Student: The target is a GTPase HflX N-terminal domain-containing protein from an Actinomycetes bacterium: MGAIIKSVSHRQPDPAPGAQPERGFVVAVLAPGVDAKEELGELGELSAAARVEVVGELVQHRPRPDPRTYVGKGKLEELKEVYGTSGAEVLVADDELDPVQQRALENALQARVVDRTQLILDIFAQHAVSAEGKLQVELAPA

The starting design is a 64-residue minibinder: DDDDDDDDEDDARRRRRYRRRRRRYFEKFKKMLAEPPGGDYAEKQLDFLKDYYEFVQDYLRSRR

Predicted starting complex, target first:
Amino acid sequence: MGAIIKSVSHRQPDPAPGAQPERGFVVAVLAPGVDAKEELGELGELSAAARVEVVGELVQHRPRPDPRTYVGKGKLEELKEVYGTSGAEVLVADDELDPVQQRALENALQARVVDRTQLILDIFAQHAVSAEGKLQVELAPA
Amino acid sequence: DDDDDDDDEDDARRRRRYRRRRRRYFEKFKKMLAEPPGGDYAEKQLDFLKDYYEFVQDYLRSRR
């Protein structure tokens, strides 16, 4: 039974018990006319590398993020609602957040908030632990 | 004194330029994860993080 699954599936076994991916909700402020699919593709790759499963997203098209709440006060109320029903455990922002913005989002959602820089740091911390194992995988023929 | 910060149009252009440069850092990051050069992987990670952090901080300071 396991051999058949291994032959057909590209999936790796689950990580050790208690190392489940976090459920994340993506938020982004994009300039008008920018294609969200393209811009959020990189964040999706970054989230996956950080072991964050994206369970929802909210995009606001405007020229600039709000300096205090990132998405603006009205949109923040919508974010609270959709985040709260998504099952997400962490908010992932596609921008680097000022401390004021991060605090406002954390307080509104009562959840951990990470920006791209923090996500990259999390990836490095994970890969530092498994760098020796990753080296063997990278040396294997593709 | 110098001029004030840019117009709204210039702010938007500056942010797009920053995000484009940030994409180059992301591509470099992916290369490091896939094909680390040489045998000093941890030192290369720290060098990348230092450069990336300064790049981000320079942008944030220019924004105020």
């Amino acid at each position: 039974m396991g051999a058949i699954i291994k032959s057909v599936s590209h999936r790796q076994p689950d990580p050790a018990p208690g190392a489940q991916p976090e459920r994340g909700f993506v938020v982004a402020v994009l300039a008008p006319g920018v294609d969200a699919k393209e811009e959020l593709g990189e964040l999706g790759e970054l989230s996956a590398a950080a072991r964050v499963e994206v369970v929802g997203e909210l995009v606001q098209h405007r020229p600039r993020p709000d300096p205090r709440t990132y998405v603006g006060k009205g949109k923040l109320e919508e974010l609270k609602e959709v985040y709260g029903t998504s099952g997400a455990e962490v908010l992932v922002a596609d921008d680097e957040l000022d401390p004021v913005q991060q605090r406002a989002l954390e307080n509104a959602l009562q959840a951990r908030v990470v920006d791209r820089t923090q996500l990259i740091l999390d990836i490095f911390a994970q890969h530092a632990v498994s760098a020796e194992g990753k080296l063997q995988v990278e040396l294997a023929p593709a | 004194d110098d001029d004030d910060d840019d117009d709204d149009e210039d702010d938007a252009r500056r942010r797009r330029r920053y995000r484009r440069r940030r994409r180059r850092y992301f591509e470099k990051f992916k290369k490091m994860l896939a094909e680390p050069p040489g045998g000093d992987y941890a030192e290369k990670q720290l060098d990348f993080l230092k450069d990336y952090y300064e790049f981000v901080q320079d942008y944030l300071r220019s924004r105020r």

What does the site look like?

Tutor: All structures and outcomes here are computed predictions, not measurements. The target offers acidic residues, including Glu39, Glu42, Asp94 and Asp95, which meet arginines on the binder's first helix. Nearby, target Leu46, Ile120 and Phe124 form a hydrophobic surface covered by both binder helices.

Student: With that binder as the baseline, what about aspartate in place of Arg23 and isoleucine in place of Tyr52?

Tutor: A large predicted loss. Arg23 pairs with target Glu42, while Tyr52 hydrogen-bonds to target Glu96 and lies against Thr117 and Ile120. Charge repulsion may contribute, but the variant cannot be placed reliably.

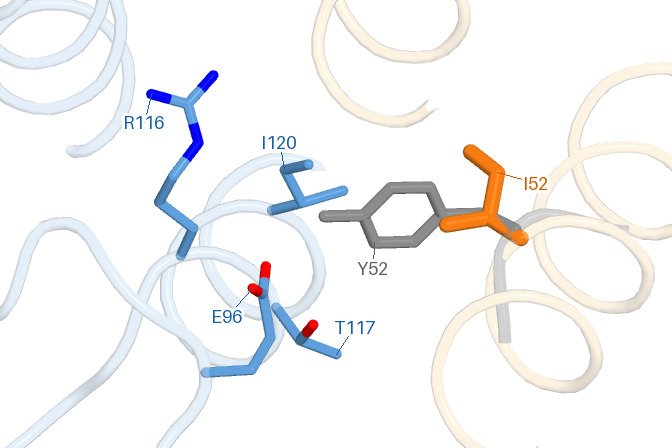
Isoleucine in place of Tyr52, overlaid on the baseline pose near target Glu96 and Ile120, with the old side chain gray, the new orange and target residues blue. The close-ups each come from a single predicted structure, whose polar contacts are dashed; the text goes by what most predictions agree on, which may be fewer bonds.

Student: And arginine in place of Tyr18?

Tutor: Computed binding goes down. On the first helix, a hydrogen bond to target Glu96 becomes a salt bridge. That looks favorable, so the contacts don't explain the loss.

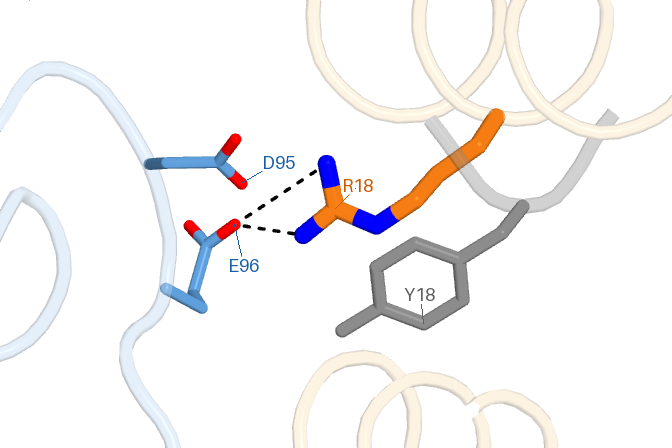
Arginine in place of Tyr18, near target Asp95 and Glu96.

Student: What about alanine in place of Tyr18, phenylalanine in place of Tyr41, valine in place of Leu49 and glutamine in place of Tyr52?

Tutor: They are predicted to destabilize the complex greatly, leaving no dependable pose. Both tyrosines that hydrogen-bond to target Glu96 disappear, and valine may fall short of target Leu121 and Phe124.

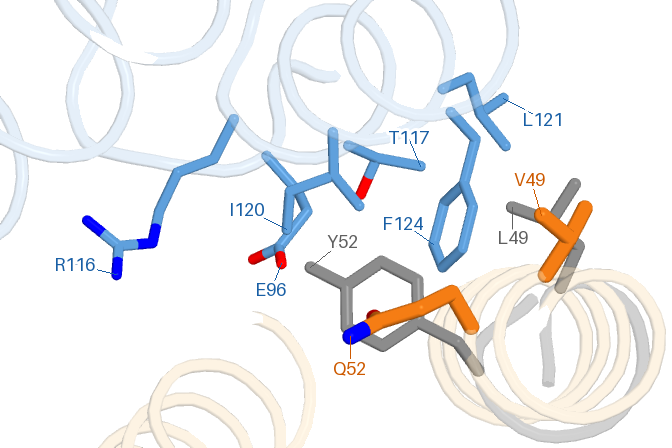
Glutamine in place of Tyr52 and valine in place of Leu49, with target Glu96, Ile120 and Phe124.

Student: Leucine in place of Arg15?

Tutor: A predicted gain, and this becomes the baseline. Arginine's salt bridge to target Asp95 gives way to leucine packing against target Val29, Leu30 and Ala31, suggesting that this patch suits a hydrophobic side chain.

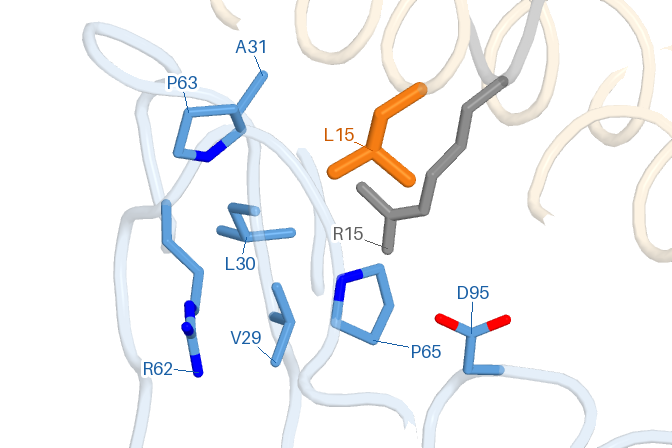
Leucine in place of Arg15, near target Val29, Leu30, Ala31 and Asp95.

Student: How about methionine in place of Leu15, threonine in place of Arg22, asparagine in place of Gln45 and aspartate in place of Tyr52?

Tutor: Computed binding drops sharply, and the pose is uncertain. Threonine cannot reproduce Arg22's salt bridge to target Asp94, and aspartate may repel target Glu96, though no single mutation can be blamed.

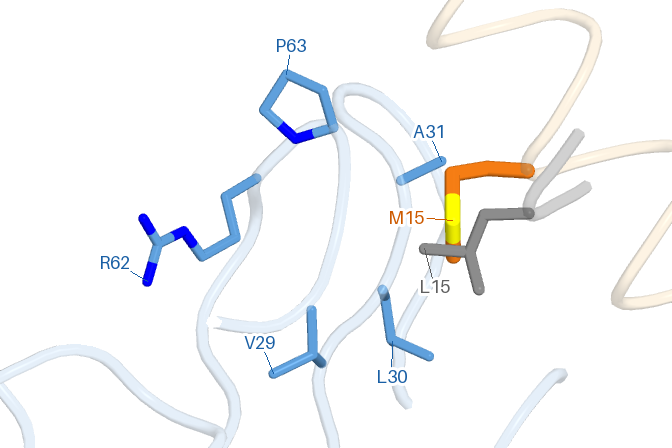
Methionine in place of Leu15, overlaid on the baseline pose near target Val29, Leu30 and Ala31.

Student: Alanine in place of Asp11, with glutamine in place of Glu43?

Tutor: Predicted binding is essentially unchanged, so the baseline stays. Alanine still touches target Arg64, and binder position 43 has no lasting contact either way. Both charges seem dispensable.

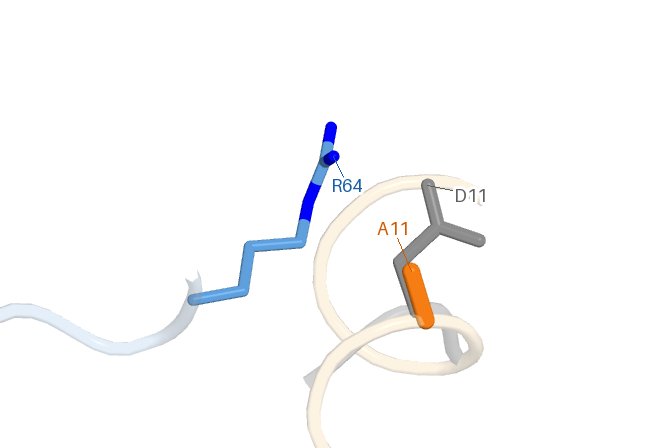
Alanine in place of Asp11 near target Arg64, with the old binder overlaid on the new pose.

Student: Valine in place of Arg16, with glutamine in place of Pro36?

Tutor: The pair gives a predicted loss. Arg16 rests against target Ala31 and Val34, contacts that valine lacks. Binder position 36 lies in a loop off the interface, though replacing proline could alter the fold.

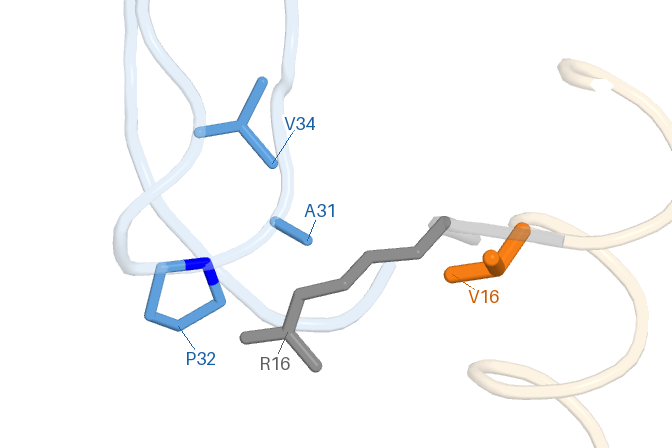
Valine in place of Arg16, near target Ala31, Pro32 and Val34.

Student: What happens with aspartate in place of Phe26, serine in place of Tyr41, leucine in place of Tyr52 and tryptophan in place of binder Arg64?

Tutor: Computed binding falls, and the binder shifts. Phe26 covers target Glu42, Glu45 and Leu46; aspartate instead pairs with target Arg116 but sits near Glu42's like charge. Leu52 faces target Phe124 and His127, without tyrosine's hydrogen bond to Glu96.

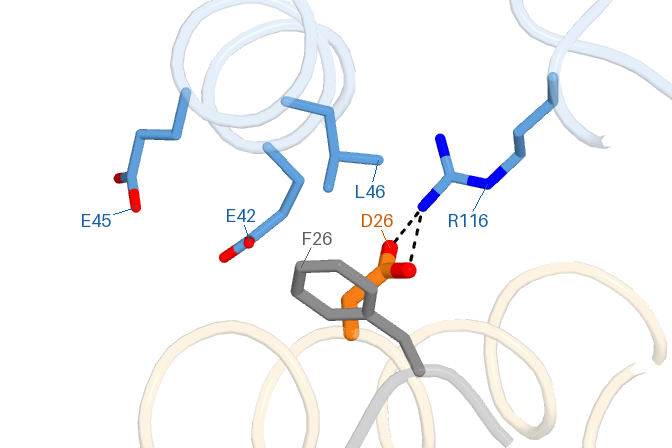
Aspartate in place of Phe26, near target Glu42, Leu46 and Arg116.

Student: And tryptophan in place of Tyr18, glutamate in place of Arg19, threonine in place of Phe26 and histidine in place of Phe48?

Tutor: The predicted loss is large. Trp18 and Thr26 still touch the target, but Glu19 forfeits salt bridges to target Glu39 and Asp94, and His48 leaves target Phe124. Reversing a charge in such acidic surroundings plausibly hurts.

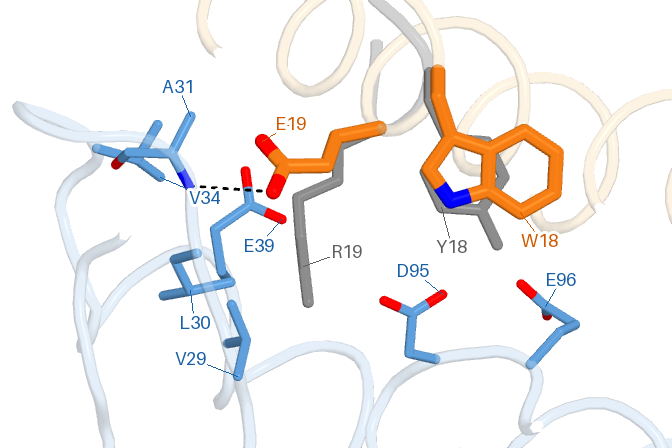
Glutamate in place of Arg19 and tryptophan in place of Tyr18, near target Ala31, Glu39 and Glu96.

Student: What about glutamate in place of Asp8, tyrosine in place of Phe26, leucine in place of Tyr53 and glutamine in place of binder Arg64?

Tutor: Computed binding goes up, and all four join the baseline. Tyr26 keeps the ring's packing and adds a hydrogen bond to target Glu45. The others make little or no contact, but the pose shifts, so the credit remains uncertain.

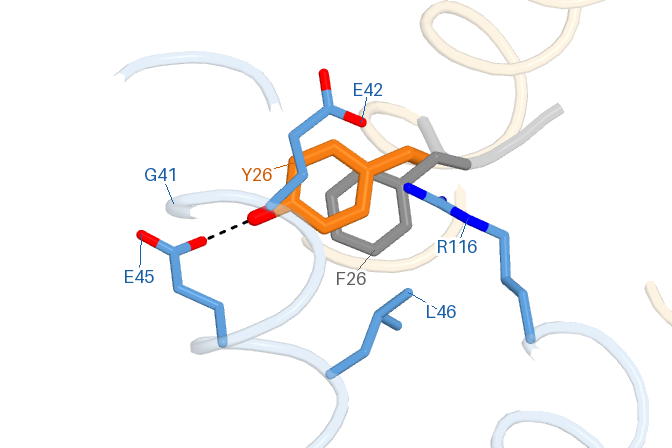
Tyrosine in place of Phe26, near target Glu42, Glu45 and Leu46.

Student: Asparagine in place of Arg23?

Tutor: This alone is predicted to destabilize the complex severely. Arginine bridges target Glu39 and Glu42, whereas short, neutral asparagine only grazes Glu42. Reach and positive charge apparently matter here.

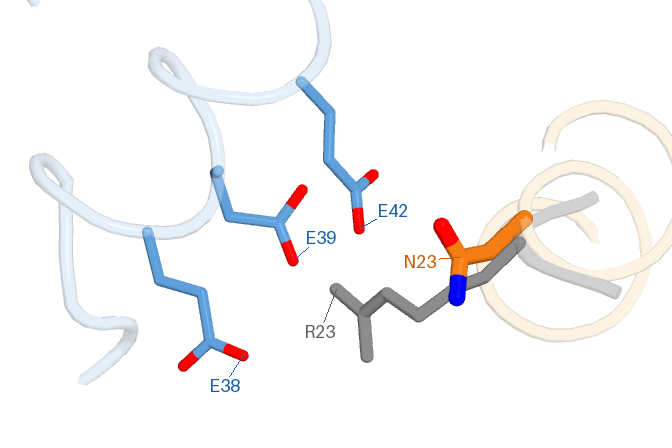
Asparagine in place of Arg23, near target Glu38, Glu39 and Glu42.

Student: Lysine in place of Arg19, with arginine in place of Val56?

Tutor: That brings a predicted loss. Lys19 pairs with target Asp94 as well as Asp95, and Arg56 adds a hydrogen bond to target Thr117. However, the binder moves, breaking the links from Arg23 to target Glu42 and Tyr52 to target Thr117, which may outweigh those additions.

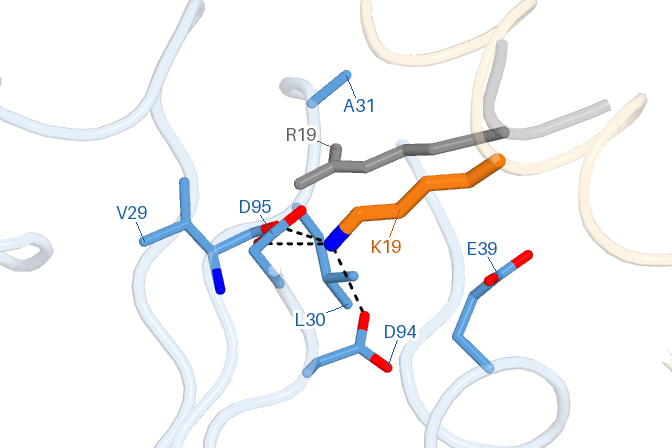
Lysine in place of Arg19, near target Val29, Asp94 and Asp95.

Student: How about lysine in place of Glu8, phenylalanine in place of Leu33, arginine in place of Leu49 and tyrosine in place of Leu53?

Tutor: Computed binding declines. Phe33 adds contact with target Phe124, but Lys8 approaches the positive target Arg64, and Arg49 loses target Leu121 while bringing charge onto a hydrophobic surface. Either charge could be costly.

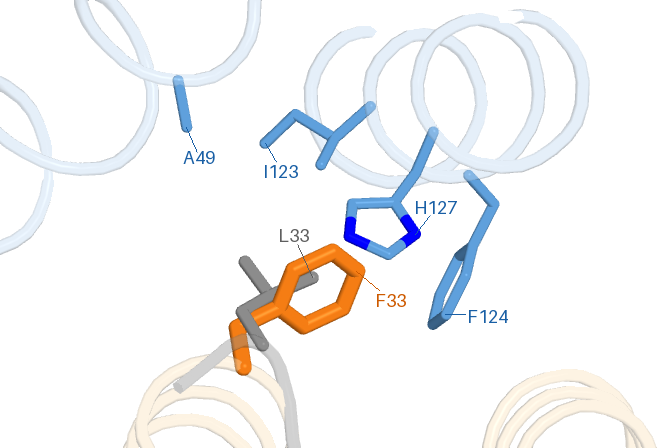
Phenylalanine in place of Leu33, near target Ile123, Phe124 and His127.

Student: Tryptophan in place of Leu15, with leucine in place of Phe29?

Tutor: This variant is predicted to stabilize the complex and becomes the baseline. Leu15 by now packs only against target Arg64; tryptophan spans target Val29 to Ala31 and Pro63 to Pro65, and hydrogen-bonds to Asp95. Leu29 keeps target Ile120 and Phe124 but loses Leu46 and Ile123. The broad indole may help, though neither mutation appears alone.

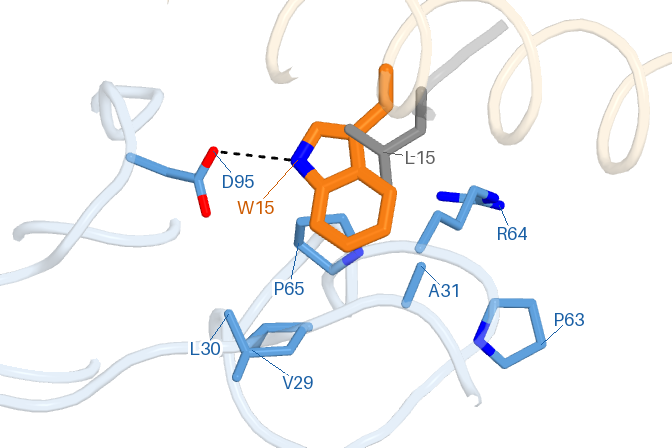
Tryptophan in place of Leu15, near target Val29, Ala31, Pro65 and Asp95.

Student: Glycine in place of Ala12?

Tutor: Computed binding holds steady, and the baseline is kept. Either residue merely brushes target Pro63 and Arg64, so the methyl group seems to contribute little.

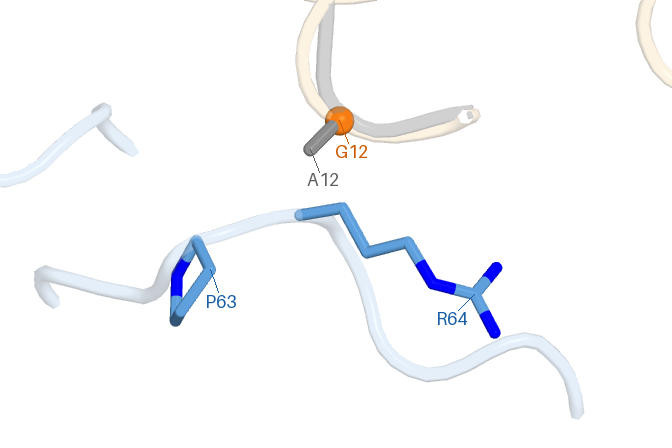
Glycine in place of Ala12, near target Pro63 and Arg64.

Student: What about phenylalanine in place of Tyr26, serine in place of Ala42, aspartate in place of Gln45 and alanine in place of Val56?

Tutor: Together they give a large predicted loss. Phe26 lacks the hydrogen bond to target Glu45, although earlier baselines tolerate that. Binder Asp45 and Phe48 also no longer pack against target Phe124, perhaps because a carboxylate suits that surface poorly.

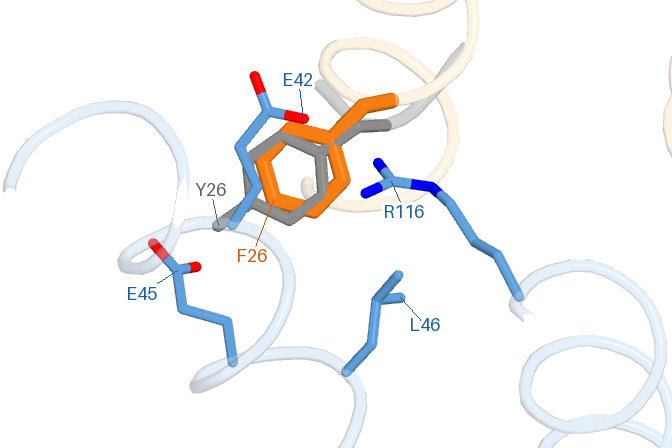
Phenylalanine in place of Tyr26, near target Glu42, Glu45 and Leu46.

Student: Lysine in place of Arg22, with proline in place of Leu29?

Tutor: Computed binding goes far down, with no trustworthy pose. Arg22 engages target Asp94 and Asp95, including Asp94's backbone, a network lysine may not match. Proline could also disrupt the first helix where it meets target Ile120 and Phe124.

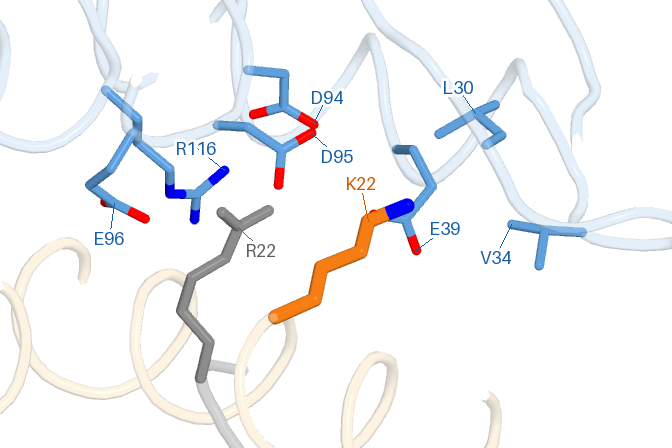
Lysine in place of Arg22, overlaid on the baseline pose near target Asp94, Asp95 and Arg116.

Student: And tyrosine in place of Arg16, valine in place of Tyr26, arginine in place of Lys30 and phenylalanine in place of Leu49?

Tutor: These are predicted to destabilize the complex. Arg30 preserves the salt bridge to target Glu45, but Val26 loses the hydrogen bond to it. Binder Leu29 and Met32 leave target Phe124, and Arg23 loses target Glu42. Added contacts from Tyr16 and Phe49 apparently don't compensate.

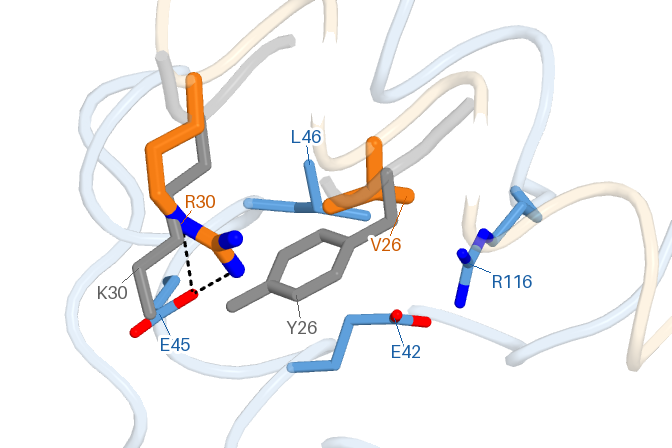
Valine in place of Tyr26 and arginine in place of Lys30, near target Glu42, Glu45 and Leu46.

Student: Which design is best overall?

Tutor: The one carrying Glu8, Trp15, Tyr26, Leu29, Leu53 and Gln64, with a confidently modelled interface and a large predicted gain over the start: DDDDDDDEEDDARRWRRYRRRRRRYYEKLKKMLAEPPGGDYAEKQLDFLKDYLEFVQDYLRSRQ

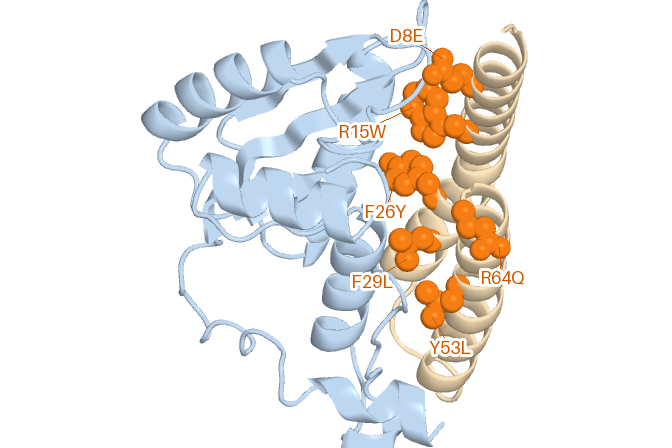
The final complex, with the target pale blue, the binder pale orange and side chains that differ from the start as orange spheres.

Student: So what does this target want from a binder?

Tutor: The predictions favor arginines at binder positions 19, 22 and 23, facing target Glu39, Glu42, Asp94 and Asp95, with the clearest evidence for Arg23. They favor a hydrophobic residue at 15, tryptophan in the best design, and tyrosines at 18, 26 and 52 that combine packing with hydrogen bonds. Uncharged side chains at 29, 32, 45, 48 and 49 cover target Phe124.

They disfavor shortening and neutralizing Arg23, or putting arginine at 18. Less certainly, since those mutations come in groups, they disfavor acidic residues facing the target's acids, charges beside its Phe124, small residues at 26 and proline within the first helix.